# Shaping a nanobody against a DUF1826 protein

The target was a DUF1826 domain-containing protein from Nitrosomonadales, and the sequence used may represent one domain of it.

Target sequence: MGVAIQYQSLPLPEMEPSSELLRLIDIFKPETQVVIAKRNPDPVIDAYLTVVAHQMGGGFRHVLKAGSTVPHHLLPAHTGQEAFAADINQLVGVYVDLLDCPSVGLRLEVVNHAMCPRFHVDHVGIRLLCTYRGPATEWLEDAYADRGKLGPAPPGVPDENSGVILNPAGIHRAAPYAIVLLKGSQWQGNEGSGIIHRSPIVPSNMAPRVLLALDALW

Starting nanobody: QVQLQESGGGLVQAGGSLRLTCALSERALSMARLGWFRQPPGKEREFVASLGRIFGIAHYTDSVKGRFTISRDNAENTLYLQMNSLKTEDTAVYYCAAARTTPAGRPEEYDYWGQGTQVTVSS

Predicted starting complex, target first:
Amino acid sequence: MGVAIQYQSLPLPEMEPSSELLRLIDIFKPETQVVIAKRNPDPVIDAYLTVVAHQMGGGFRHVLKAGSTVPHHLLPAHTGQEAFAADINQLVGVYVDLLDCPSVGLRLEVVNHAMCPRFHVDHVGIRLLCTYRGPATEWLEDAYADRGKLGPAPPGVPDENSGVILNPAGIHRAAPYAIVLLKGSQWQGNEGSGIIHRSPIVPSNMAPRVLLALDALW
Amino acid sequence: QVQLQESGGGLVQAGGSLRLTCALSERALSMARLGWFRQPPGKEREFVASLGRIFGIAHYTDSVKGRFTISRDNAENTLYLQMNSLKTEDTAVYYCAAARTTPAGRPEEYDYWGQGTQVTVSS
Repeated sequence: MGVAIQYQSLPLPEMEPSSELLRLIDIFKPETQVVIAKRNPDPVIDAYLTVVAHQMGGGFRHVLKAGSTVPHHLLPAHTGQEAFAADINQLVGVYVDLLDCPSVGLRLEVVNHAMCPRFHVDHVGIRLLCTYRGPATEWLEDAYADRGKLGPAPPGVPDENSGVILNPAGIHRAAPYAIVLLKGSQWQGNEGSGIIHRSPIVPSNMAPRVLLALDALW
Repeated sequence: QVQLQESGGGLVQAGGSLRLTCALSERALSMARLGWFRQPPGKEREFVASLGRIFGIAHYTDSVKGRFTISRDNAENTLYLQMNSLKTEDTAVYYCAAARTTPAGRPEEYDYWGQGTQVTVSS
């Protein structure tokens, strides 16, 4: 049994949540499919990832019980390691407080090269995403989408030509470090819905992209 | 130092109301989750309600939903349990508790406990 050090070492006044963070509760509104809470980039984390991201392979997956912290050995040793671990642990704490789940499936995805994935809906409940390095997640407003065009498309037909995008003005992208909550089709009452989203193209000068994903485990 | 102390228990007739108070040290107030548990006569301690620190989201055991309300007052360093429409099966020793981390609502997941206050509901 490890010591649960996260969160409880901080003084009381610094623990009041910002108005931006409090927006995350809006995800529970039936009509809401995505919520964004903006955060300022952390230059210490930026510098750390600039040095170590190419050493992380594809990243890692780990199951965290509520109250646990990410094992430091999963992160490369270098100046900034503790700052990155602390931020991951903060996001886990926020996510667990929001959903009251007993465990969290944590994925750190490190993507060096990838074709731009197509717009899709995840078959999950509420997922938390945070992109630390590289371009962040894109989503398509439902009013500007033809859901009938989701799924397999003829080879070589990008989303821009498949008919799924009725109006490109409906495409939005999160900022780096932002907390993004996505509501998927498995959430109660959300069948047939779920946020239409995709991974962006990763320019070579911004690779590898580093993305944290959290899923509740019941 | 983490300290919790319940008060407000007593004897009440079925259908009545009672408000439990838990005085919290500053350290207890900063915990990830605060909760109320109860131990009915001859039974194990069971979850009643909890409150998350960040979003203030309350969770309740099914038998108390709609009748009990958990709340907190940070200025007074106090956690409350408002109990309405009390039933004889609500008779128990009630405990407030704090968890350093966000637990799933089992007693073994809570790190700090008060001494308990007796609630007796007569018919």

The site combined a hydrophobic helical surface, including target L22, L24, I25, V94 and L98, with the acidic D97 and D100 and nearby loops. Residues are numbered sequentially along each chain, not by an antibody scheme, and CDR1 to CDR3 denote the nanobody's binding loops. All structures and effects on binding described here were computed, not measured in a laboratory.

## The loops around target D100

The first variant, R100Y/P103L, changed two CDR3 residues that grazed target Q8 and D100, respectively. It was predicted to diminish binding sharply, and the starting design remained the running best. The nanobody could no longer be placed reliably. Such faint contacts hardly explain this, although losing the proline may have altered the loop's shape.

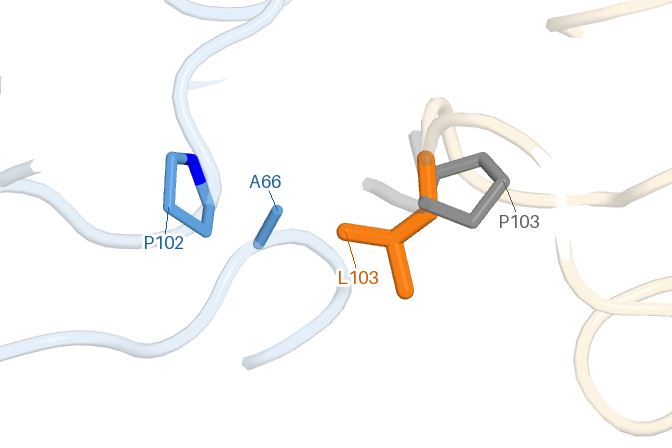
Binder P103L near target A66 and P102, with the old side chain gray, the new one orange and target residues blue. Each close-up shows one of several predicted models, with close polar atoms joined by dashes; the text follows the consensus of the predictions, so the two can differ.

In CDR1, S30L/R33K replaced a serine without a stable target contact and an arginine that formed a salt bridge to target D100. The pair was predicted to boost binding and became the running best. The pose shifted, K33 kept the bridge, and L30 still lacked a steady partner, so the contacts did not reveal which change helped.

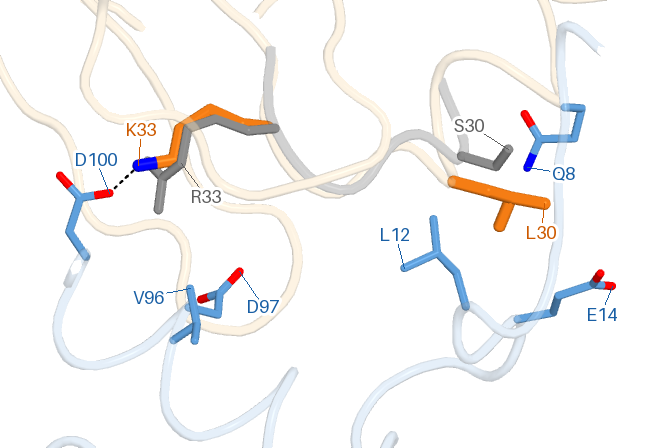
Binder S30L/R33K with target Q8, L12, E14, V96, D97 and D100.

R53L/H59R altered CDR2, where R53 made a backbone hydrogen bond to target D97 and H59 rested against target D100. This variant was predicted to diminish binding and was set aside. In a shifted pose, L53 met target P11, while R59 formed a salt bridge to D100 and a hydrogen bond to the target's L98 backbone. Further contacts appeared elsewhere, but binder positions 53 and 54 lost their backbone bonds to D97, which may have outweighed the gains.

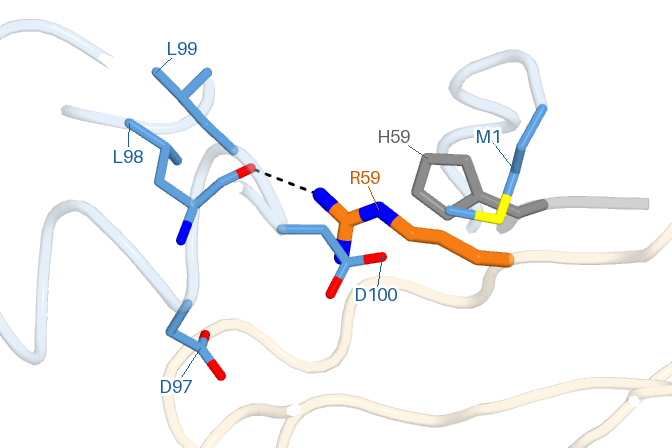
Binder H59R beside target D97, L98, L99 and D100.

## The helical surface and its acidic edge

Binder I54 lay against target P17, V94 and D97 and made a backbone hydrogen bond to D97, whereas binder Y112 had no lasting contact. Changing both, as I54H/Y112L, was predicted to diminish binding greatly. No dependable pose emerged. A polar ring plausibly suited the hydrophobic surface poorly, though Y112L may have contributed.

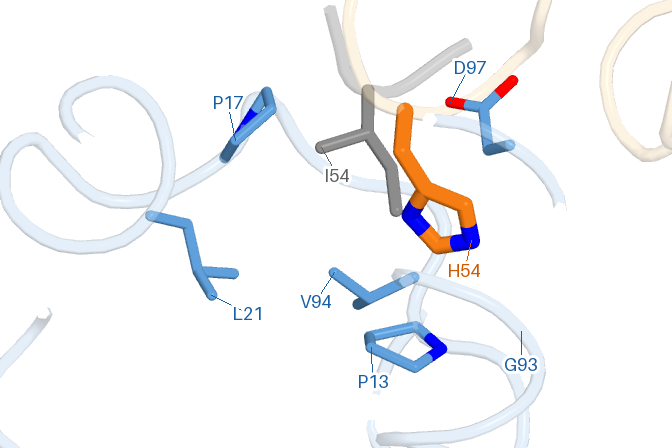
Binder I54H among target P17, L21, V94 and D97.

I54T changed the same isoleucine alone. It was predicted to diminish binding severely, leaving the nanobody's placement uncertain. Threonine branches like isoleucine but is smaller and carries a hydroxyl, suggesting that nonpolar bulk mattered beside target V94.

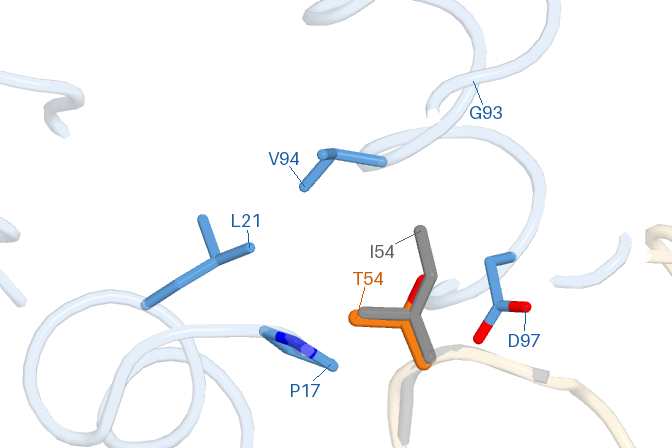
Binder I54T, laid onto the earlier pose, with target P17, L21, V94 and D97.

K33N replaced the binder lysine that paired with target D100. The change was predicted to diminish binding by a wide margin. The shorter, neutral asparagine made no stable contact. Since both arginine and lysine had formed the bridge, this position probably needed a positive charge with enough reach.

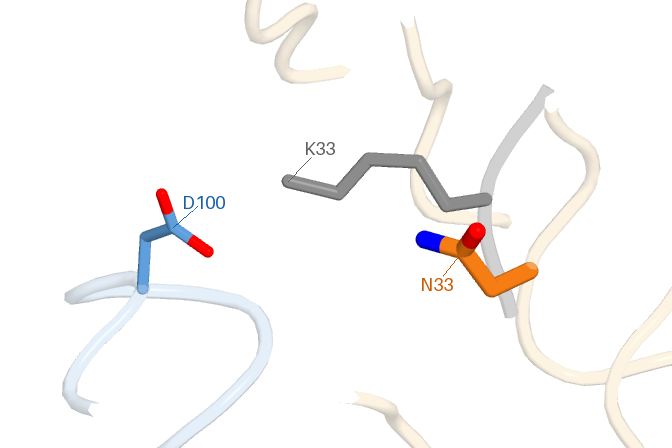
Binder K33N and target D100.

With S30L/R33K still the running best, L34N/G105Y changed a CDR1 and a CDR3 residue, neither in steady contact with the target. This variant was predicted to boost binding, and both changes were carried forward. The pose adjusted, and Y105 lay against target D100 and hydrogen-bonded to it, while N34 found no regular partner. The tyrosine offered the likelier explanation, but its effect was not isolated.

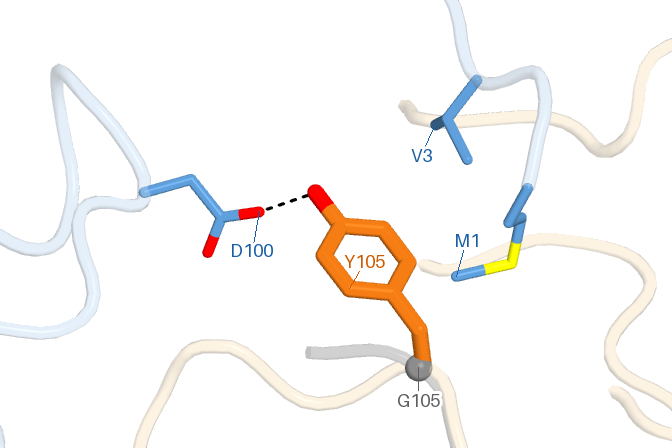
Binder G105Y with target M1, V3 and D100, the old binder laid onto the new pose.

F55Y/G56R came next. Binder F55 sat against the target's hydrophobic helices and made a backbone hydrogen bond to D97, while G56 only brushed target Q6. Together the changes were predicted to diminish binding steeply, and no credible pose remained. Burying a hydroxyl could have been costly, as could replacing a flexible glycine with a large charged residue.

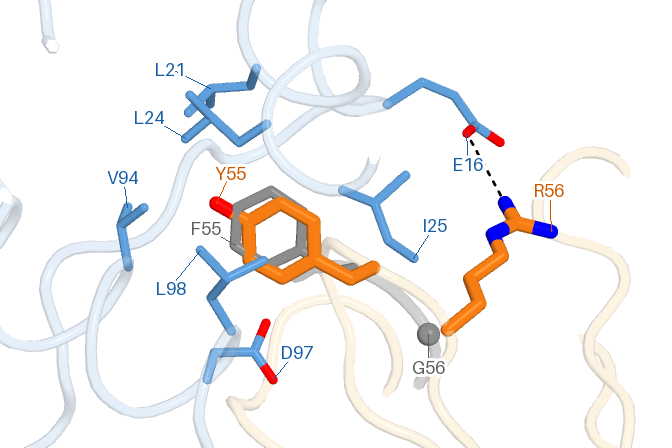
Binder F55Y/G56R with target L21, L24, I25, V94, D97 and L98.

## The helix end and the N-terminal loop

G52R put a long side chain where the binder's glycine had scarcely reached target D97. It was predicted to boost binding and joined the running best. R52 hydrogen-bonded to the backbone of target D97 and L98 and pressed against D97 and D100. As the pose moved, binder L29 gained contact with target M15, and binder I57 lost contact with target L98. Arginine probably suited this acidic helix end because its positive tip can donate hydrogen bonds to several exposed carbonyls.

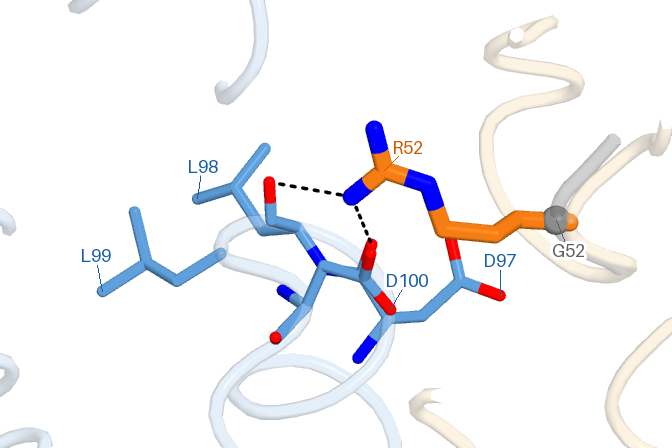
Binder G52R alongside target D97, L98, L99 and D100.

By now, binder L30 rested on target L12, P13 and M15. L30M was predicted to leave binding essentially unchanged, so leucine stayed. Methionine retained only the M15 contact, suggesting some tolerance in how this loop was covered.

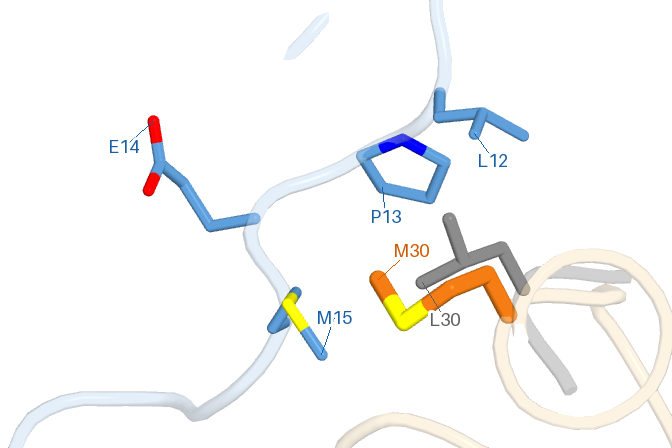
Binder L30M beside target L12, P13, E14 and M15.

## CDR2 against target V94, D97 and L98

R52H exchanged the binder arginine that bonded to the backbone of target D97 and L98. Histidine was predicted to diminish binding drastically. The complex had no reliable arrangement, perhaps because the shorter, mostly neutral ring could not reproduce arginine's bonds yet needed room that glycine had not.

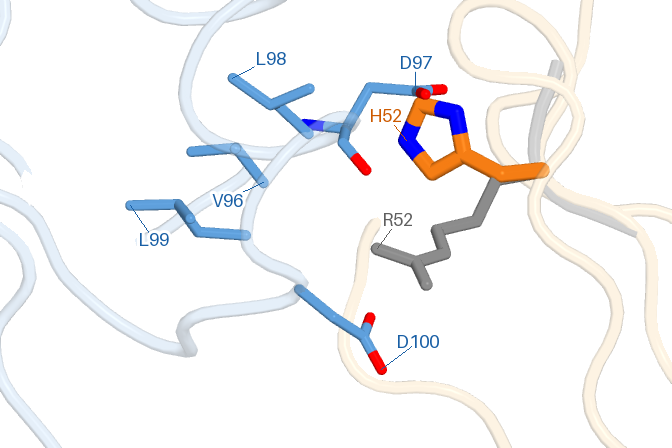
Binder R52H, laid onto the earlier pose, with target V96 through D100.

In the running best, F55 touched target L21, L22, L24, V94, D97 and L98. The single change F55M was predicted to diminish binding greatly, and it yielded no trustworthy pose. Hydrophobicity alone was apparently insufficient: a flexible methionine may not fill this surface as a broad, rigid ring does.

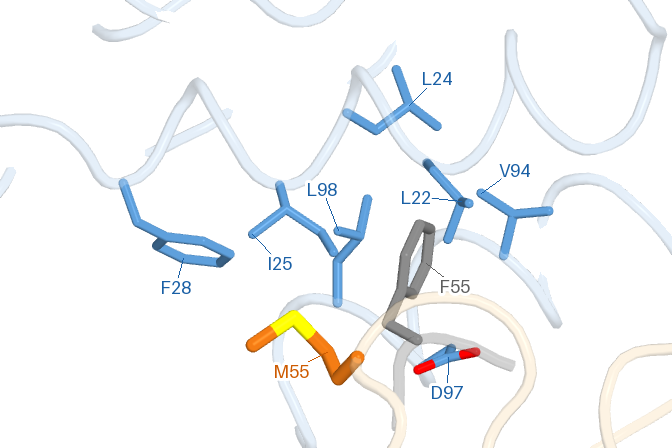
Binder F55M among target L22, L24, I25, F28, V94, D97 and L98.

R52K/F55Y made conservative changes to both the arginine at the target's helix end and the phenylalanine on its hydrophobic patch. The combination was predicted to diminish binding sharply, with the pose unresolved. Lysine keeps the charge but lacks arginine's planar array of hydrogen bond donors, and tyrosine adds a polar group among leucines. Either could have been responsible.

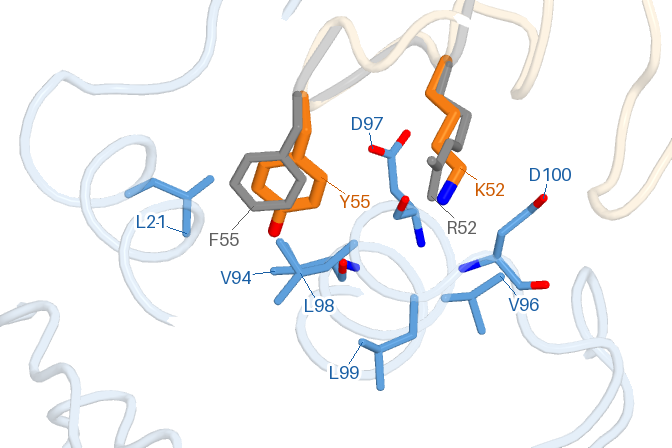
Binder R52K/F55Y, laid onto the earlier pose, with target L21, V94, D97, L98 and D100.

I54K introduced a charge where the binder's isoleucine now contacted target V94 and D97. It was predicted to diminish binding heavily, and no convincing placement was found. Despite the nearby aspartate, the position seemed to require nonpolar packing, consistent with I54T.

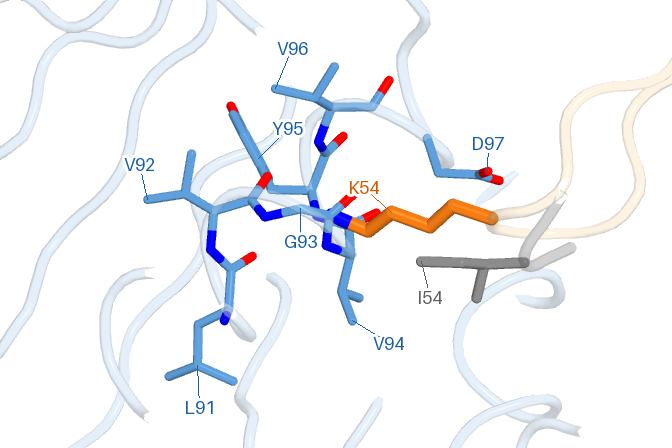
Binder I54K, laid onto the earlier pose, with target L91 through D97.

R52N/I54H replaced both the arginine bonded to the target backbone and the isoleucine against target V94. This pair was predicted to diminish binding severely and gave no settled pose. Shorter reach at position 52 and added polarity at 54 were both plausible causes.

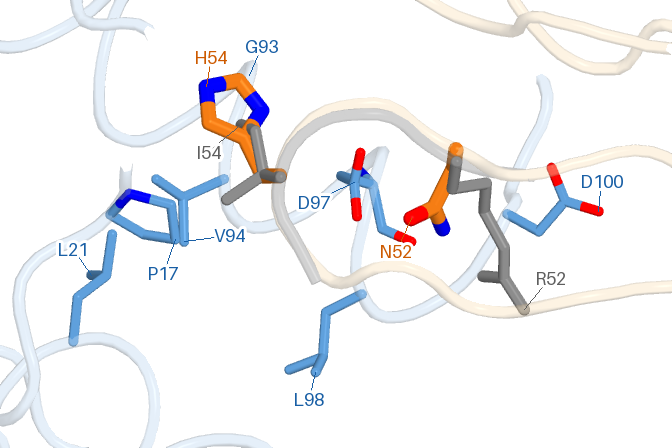
Binder R52N/I54H, laid onto the earlier pose, with target P17, V94, D97, L98 and D100.

## The rim of the interface

A32V/T102V changed two lightly engaged binder residues: A32 skimmed target D97, and T102 skimmed target A66, V96, D100 and C101. The variant was predicted to diminish binding and was not kept. Both valines made only glancing contacts, while binder P103 lost its packing against target D100 and C101. A disturbance of CDR3 may therefore have caused the decline.

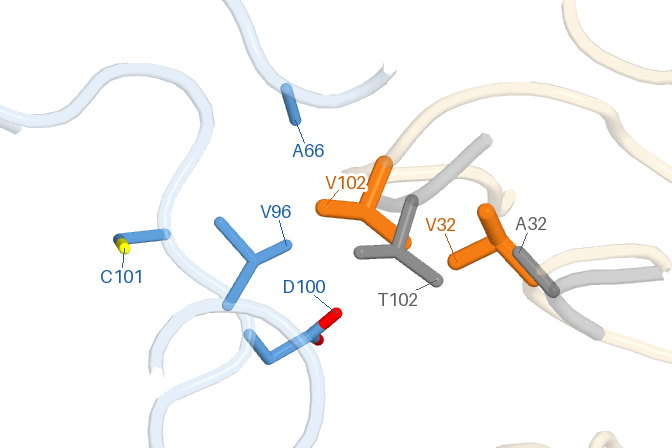
Binder A32V/T102V near target A66, V96, D100 and C101.

## The interface as a whole

The best design carried S30L/R33K/L34N/G52R/G105Y. Together these changes were predicted to boost binding greatly over the start, with a confidently modelled interface.

Final nanobody: QVQLQESGGGLVQAGGSLRLTCALSERALLMAKNGWFRQPPGKEREFVASLRRIFGIAHYTDSVKGRFTISRDNAENTLYLQMNSLKTEDTAVYYCAAARTTPAYRPEEYDYWGQGTQVTVSS

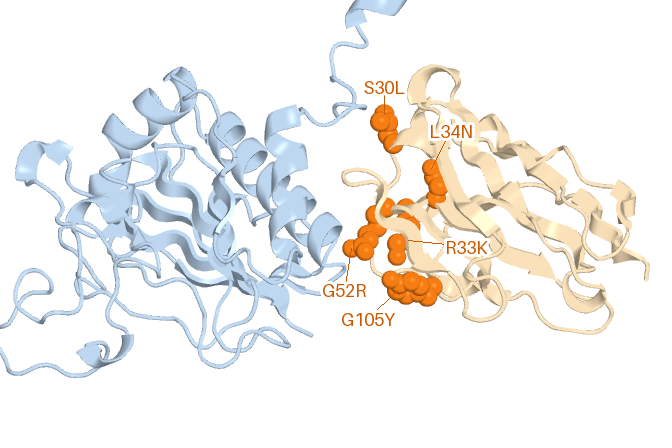
The final complex, with the target pale blue, the binder pale orange and side chains that differ from the start as orange spheres.

The predictions favored a hydrophobic center in CDR2, with isoleucine at 54 and phenylalanine at 55 covering the target helices and both making backbone hydrogen bonds to target D97. Beside it, they favored arginine at 52 to engage the target's D97 and L98 backbone, and a long, positive side chain at 33 to pair with target D100. Binder Y105 also met D100, though its benefit was seen only together with L34N. At the rim, binder L29, L30, R53 and N74 met the target's N-terminal loop, with position 30 accepting leucine or methionine, and binder P103 covered target D100 to P102.

The predictions argued against polar or charged residues at 54, methionine at 55, histidine at 52 and a short neutral residue at 33. Tyrosine at 55 appeared only in paired changes, both unfavorable. Extra contacts elsewhere did not rescue a variant that lost CDR2 backbone bonds to target D97.